User: The target is an Hcp family type VI secretion system effector from Agromyces: MNDMFIKIGAIKGESKDQQHPDEIEVLSWAWGESQAAGPGGSGPGGGPGSGGGAGKVSMQDFTFTHVLDVASPELMKACAAGTHLSEATFSARRSAPGQPDFLTVRLTDVTVSAVSTGGSHDDAAGFLETVALRFAKIRVEYRRQQSSGGLAAPSTFGWDLHANKGI

The starting design is an 89-residue minibinder: SKAKEAIQKMKDLYAEVTEKLKSMNYKEVKELYDKVMEEELDKIEKLIDSIEDENERALNKYYYIKLGLQLPQLFDKYLAERKKEEEAQ

Predicted structure:
């Protein structure tokens, strides 16, 4: 079980967590990248050094789900208006007392590219909303669990989509 | 190249772990988890850190982080199954 949160610019959610106050509580998230094959390439490509020609890295939008909350009208407005948001930060930790964040995803120069809200009269926990974020830069920090009970030093990934290079 | 070597090592680790888990009991799964997360991933990270090309290093680090997130999910699946099997006996 993981506790997950996202902070999107100044948009406030309903988190009462002491480490993530007023953030949006996240139920699920997804992000990935692929390297598109160059001209003449065919079939699915893999990581660096795979078959096919070199091409620009294709970044998927960062997507998450949350229960409809006080952030939802602002997310909808930001999407409709194409509002520029300087930063969004996703955080994940294990659900237990005193756990530190083991994963942090920082997005720079963000726009809300999609908001999709739905529900049923049978939904007891509220209505689900899916949000997609487009960005210019991404930085991921990951800390693997150690058997001693702490977290290792961070492993980092960063990418600048406009420059098509690691940062 | 070091970048191609690192990718292959990550693919091999995931495949090896997936195969080993099929025949392990609860205790063995927990022991393999500790070895993989502390030793095998550390070796791979060091290889990736030695990649000279910044873009190749960054893309390999992405796959490393993805692997580090996927492995616990795989292990948790088998831990839950093996615990149920022990309790049913």

How does it sit?

Reply: All structures and outcomes here are computed, and none comes from an assay. The binder's third helix lies across the target's strands, against Trp31, Tyr142, Phe157 and Trp159. Its second helix makes polar contacts with the target's Ser155 and the loop carrying Arg144 and Ser147.

User: Binder Tyr62, in helix 3, touches target Trp31, Gly32, Glu33 and Phe157, and hydrogen-bonds to Glu33's backbone. Does Tyr62Leu strengthen binding?

Reply: Yes, predicted binding strengthens. Leucine gives up the hydrogen bond and Gly32 but keeps the other contacts, suggesting that an aliphatic side chain suits this aromatic patch. This variant becomes the parent, on which further swaps build.

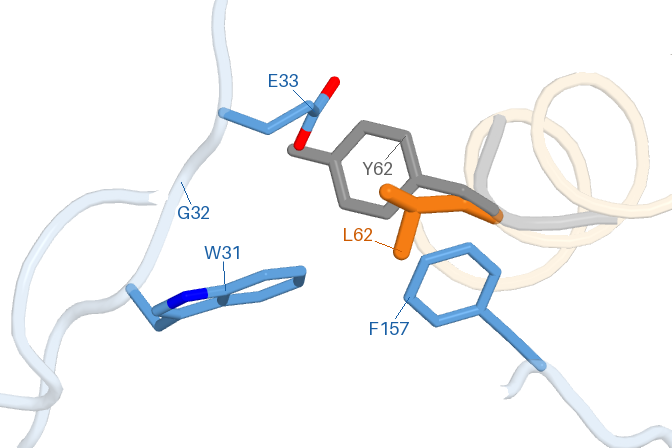
Tyr62Leu, with the old side chain gray, the new one orange, and target Trp31, Gly32, Glu33 and Phe157 blue. Dashes in these pictures mark polar contacts in a single prediction; the text counts only contacts that most of the models share.

User: Binder Pro72, in helix 3, has no steady target contact. Does binding survive Pro72Gln intact?

Reply: Yes, and it is predicted to improve greatly, making this the parent. Glutamine meets target Gln145, and binder Asp76 gains a salt bridge to target Arg94, while binder Asp42 loses its bridge to target Arg144. Proline disrupts helices, so its removal may matter as much as the new contacts.

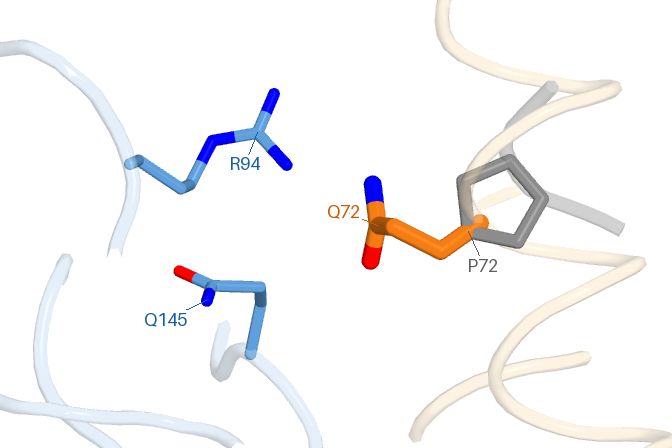
Pro72Gln beside target Arg94 and Gln145.

User: Binder Lys9, in helix 1, lies off the interface. Give a verdict on Lys9Met: tighter, looser, or same binding?

Reply: The same, as modelled, so the parent stays. Methionine also misses the target, and contacts gained by helix 2 bring no evident benefit.

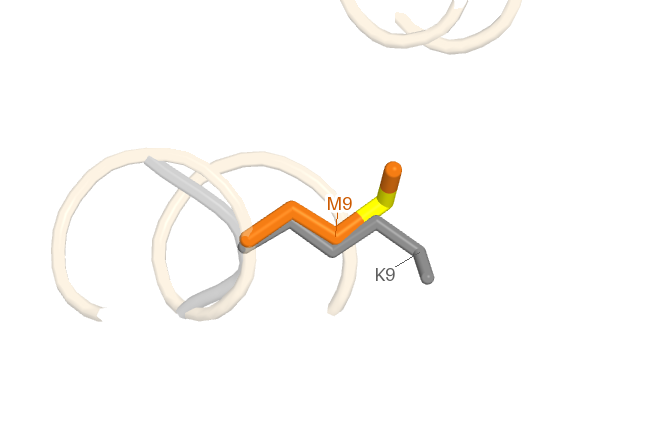
Lys9Met, with no target residue close enough to draw.

User: Binder Asp42, in helix 2, now only grazes target Arg144. Does Asp42Asn strengthen binding?

Reply: No, predicted binding stays about the same. Asparagine also just brushes the arginine, so this charge seems dispensable.

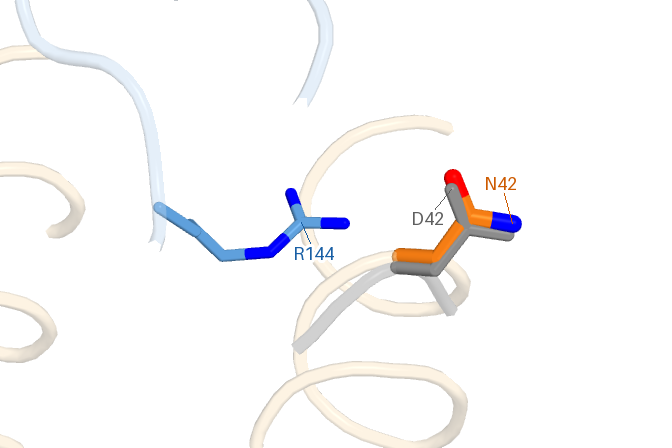
Asp42Asn beside target Arg144.

User: Binder Tyr33, in helix 2, lightly brushes target Gln145. Does binding survive Tyr33Gly intact?

Reply: Yes, intact in the prediction, though no better. Glycine makes no lasting contact, while binder Asp34 reaches target Ser147. The ring apparently contributes little.

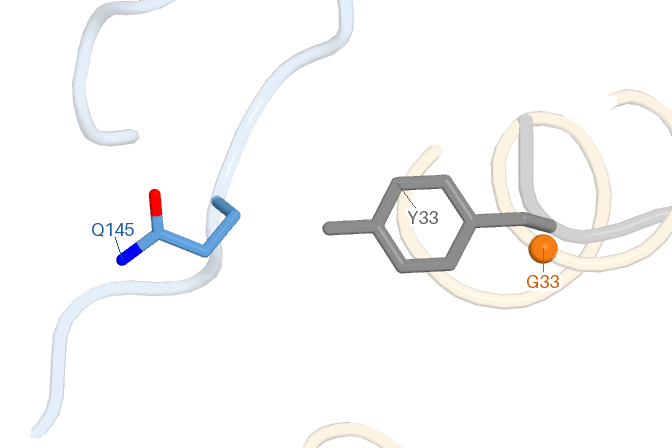
Tyr33Gly beside target Gln145.

User: Binder Leu59, in helix 3, rests against target Val57 and Trp159. Is Leu59Met tighter, looser, or the same?

Reply: The same, by prediction. The new side chain keeps Trp159 and trades Val57 for the target's own Met59, plausibly an even hydrophobic exchange.

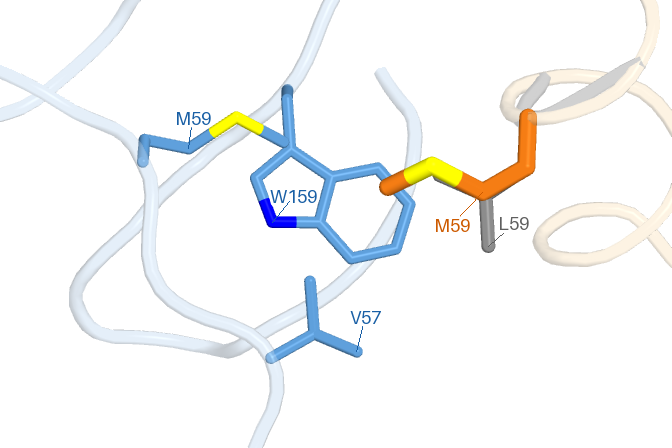
Leu59Met among target Val57, Met59 and Trp159.

User: Binder Leu62 touches target Trp31, Glu33 and Phe157. Does Leu62Met strengthen binding?

Reply: No, computed binding is about level, so leucine stays. Methionine exchanges target Glu33 for Met59, and binder Lys66 reaches target Trp31. Either aliphatic side chain seems to fill this patch adequately.

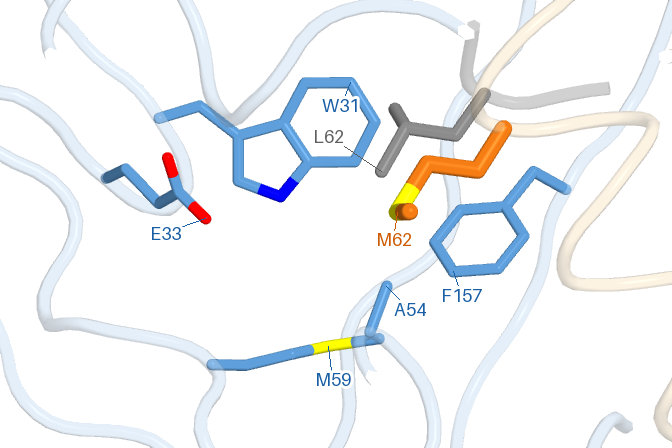
Leu62Met among target Trp31, Glu33, Met59 and Phe157.

User: Binder Glu45, in helix 2, forms a salt bridge with target Arg144 and a hydrogen bond with Ser155. Does binding survive Glu45Gln intact?

Reply: No, it is predicted to weaken. Glutamine keeps the hydrogen bond but loses the bridge. Because the two side chains are nearly the same shape, the missing charge is the likely cause.

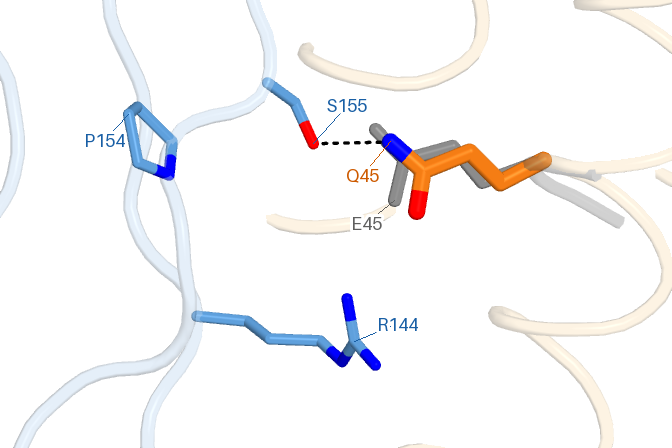
Glu45Gln beside target Arg144, Pro154 and Ser155.

User: Binder Leu59 contacts target Val57 and Trp159, and binder Gln72 contacts target Gln145. What is the verdict on Leu59Val with Gln72His?

Reply: Far looser, as modelled. The shorter valine retains only Trp159, and histidine leaves Gln145 to hydrogen-bond with target Arg94. Helix 2 gains loop contacts without rescuing the variant. Poorer packing at either position could be responsible, and the pair cannot be separated.

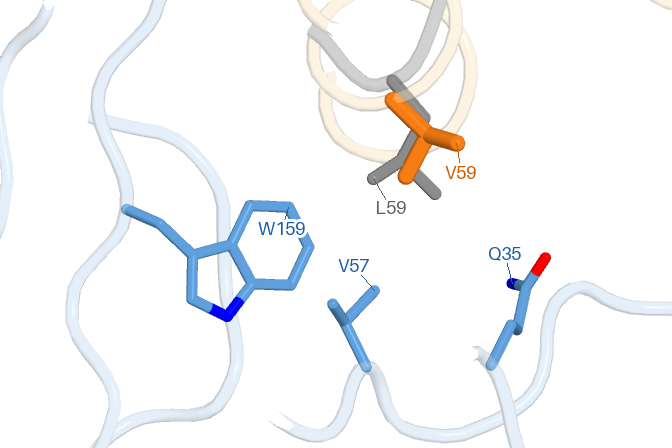
Leu59Val beside target Gln35, Val57 and Trp159.

User: In binder helix 3, Tyr63 has no steady partner, while Gly68's backbone hydrogen-bonds to target Tyr142. Do Tyr63Ile and Gly68Ile together strengthen binding?

Reply: No, predicted binding gets much weaker. Ile63 stays out of contact. Ile68 presses against target Tyr142 and Arg144 without the hydrogen bond, and binder Leu69 loses target Phe102. Bulk replacing glycine may hold the helix away, though Tyr63Ile could also contribute.

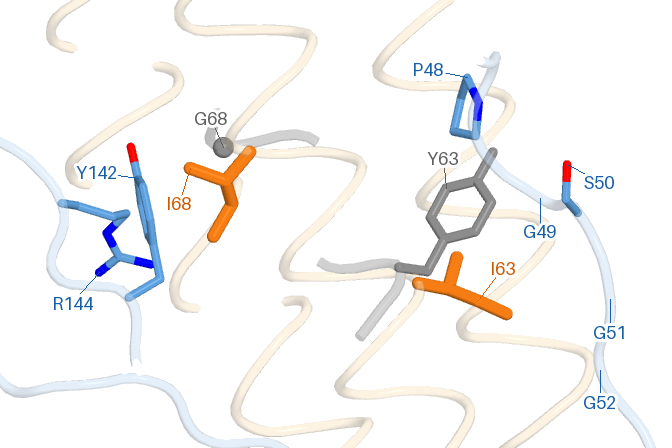
Gly68Ile and Tyr63Ile, with target Tyr142, Arg144 and Pro48 through Gly52.

User: Also in binder helix 3, Asn55 touches target Trp159 and Lys165 and hydrogen-bonds to the backbones of Asn164 and Gly166. Binder Tyr64 hydrogen-bonds to target Arg144 and touches Ser155. Does binding survive Asn55Ser with Tyr64Asn?

Reply: Yes, it is predicted to hold about level, leaving the parent unchanged. Serine keeps Trp159 and the Gly166 bond, while Asn64 loses contact. Binder Tyr33, Asp34 and Met37 gain contacts along the target's Arg144 loop, which may compensate.

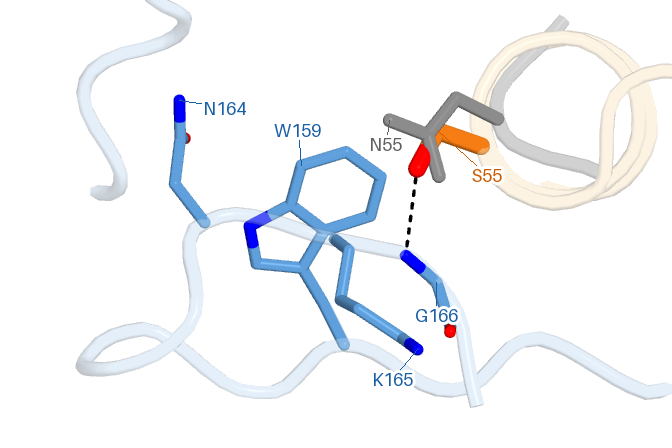
Asn55Ser among target Trp159, Asn164, Lys165 and Gly166.

User: Binder Asp34, in helix 2, just reaches target Ser147. Is Asp34Ser tighter, looser, or the same?

Reply: The same, in the prediction. Serine hydrogen-bonds to Ser147, but such a bond may merely replace one with water.

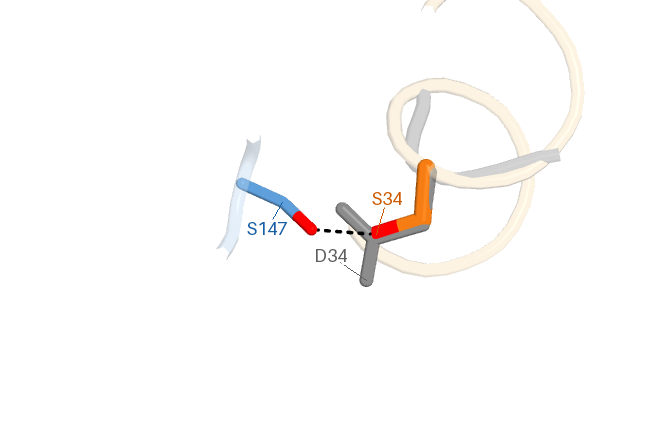
Asp34Ser beside target Ser147.

User: Binder Glu54, in helix 3, lies against target Gly166. Does Glu54Lys strengthen binding?

Reply: No, expected binding is about the same. Lysine shifts to target Ile167. Neither side chain forms a salt bridge with the target, which may explain why reversing the charge matters little.

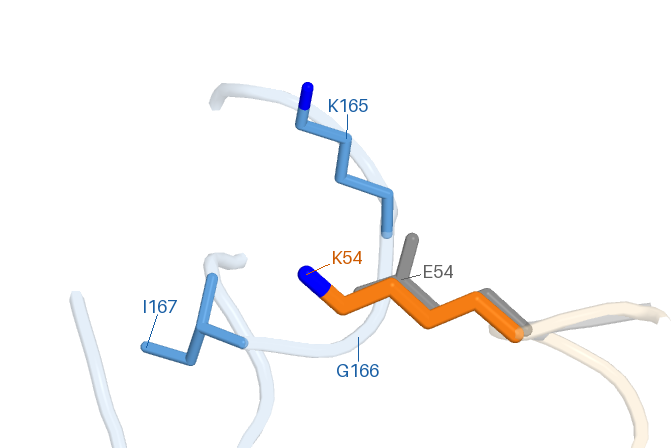
Glu54Lys beside target Lys165, Gly166 and Ile167.

User: In binder helix 1, Ala3 has no steady contact and Ile7 touches target Pro48. Does binding survive Ala3Pro with Ile7Asp intact?

Reply: Yes, and predicted binding improves, so this becomes the parent. Neither new residue holds a target contact, and binder Leu62 loses target Glu33. The contacts do not explain the gain, and neither swap can be credited alone.

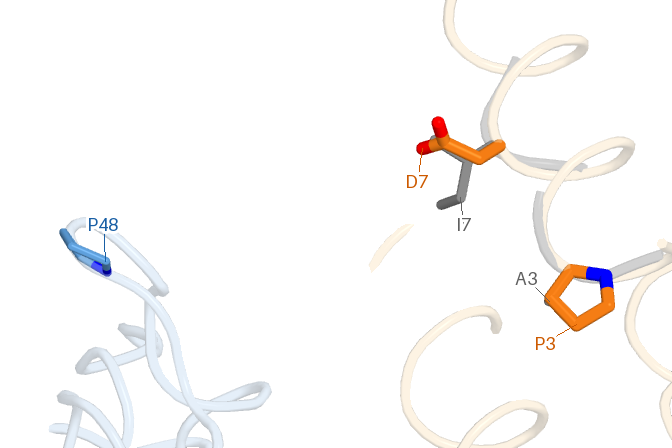
Ile7Asp and Ala3Pro, with target Pro48.

User: Binder Asn60 and Lys66, in helix 3, lack steady target contacts. What is the verdict on Asn60Ser with Lys66Phe?

Reply: Far looser, by prediction. Serine remains unengaged and phenylalanine meets target Trp31, but binder Gln72 loses target Gln145 and binder Asn55 loses its bond to target Asn164. The ring may shift the helix, or serine may alter the binder's fold.

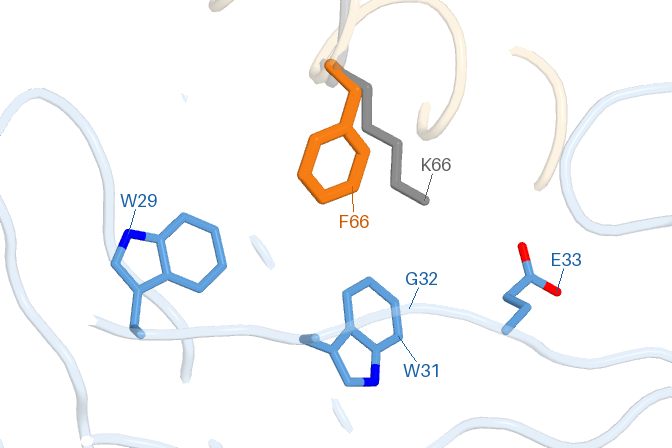
Lys66Phe beside target Trp29, Trp31, Gly32 and Glu33.

User: Binder Glu45 still pairs with target Arg144 and Ser155. Does Glu45Asn strengthen binding?

Reply: No, modelled binding gets weaker. The shorter, neutral asparagine loses the salt bridge and only skims Ser155, while binder Tyr64 loses its bond to Arg144. As with glutamine, this points to a need for the charge.

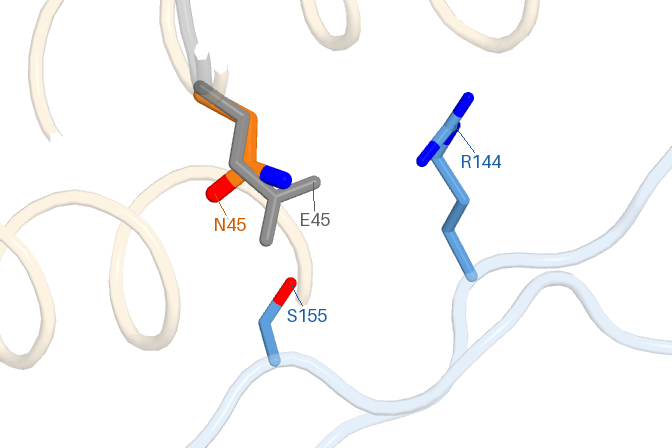
Glu45Asn beside target Arg144 and Ser155.

User: Which design comes out best?

Reply: The one carrying Ala3Pro, Ile7Asp, Tyr62Leu and Pro72Gln. Its interface is confidently modelled, and it is predicted to bind far better than the start: SKPKEADQKMKDLYAEVTEKLKSMNYKEVKELYDKVMEEELDKIEKLIDSIEDENERALNKLYYIKLGLQLQQLFDKYLAERKKEEEAQ

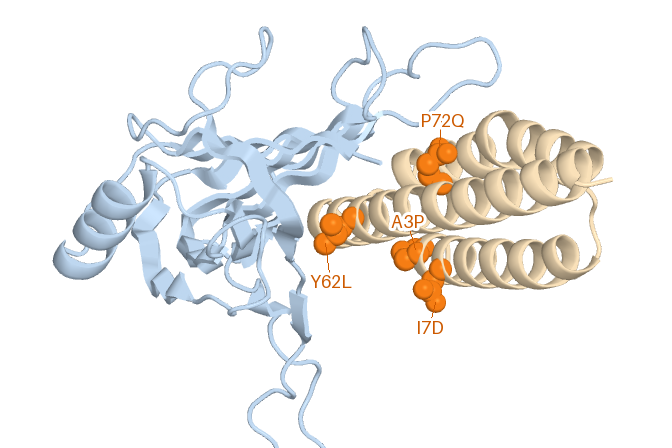
The final complex, with the target pale blue, the binder pale orange and the changed side chains as orange spheres.

User: What does this target want from a binder?

Reply: The predictions favor a helix presenting hydrophobic side chains to the target's strands, with leucine or methionine at binder positions 59 and 62 against target Trp159, Trp31 and Phe157. Binder Ala58, Ile65 and Leu69 extend that face, though no swap tests them. They also favor glutamate at binder position 45 to pair with target Arg144, and glutamine over proline at binder position 72. Binder Gly68 is probably worth keeping for its close approach to target Tyr142. Binder Pro3 and Asp7 help as a pair for unclear reasons, while positions 9, 33, 34, 42 and 54, and 55 with 64, tolerate the swaps tried.

The predictions argue against neutralizing binder Glu45, and strongly against Leu59Val with Gln72His, Tyr63Ile with Gly68Ile, and Asn60Ser with Lys66Phe. Each of those pairs gains new contacts while sacrificing existing ones along helix 3.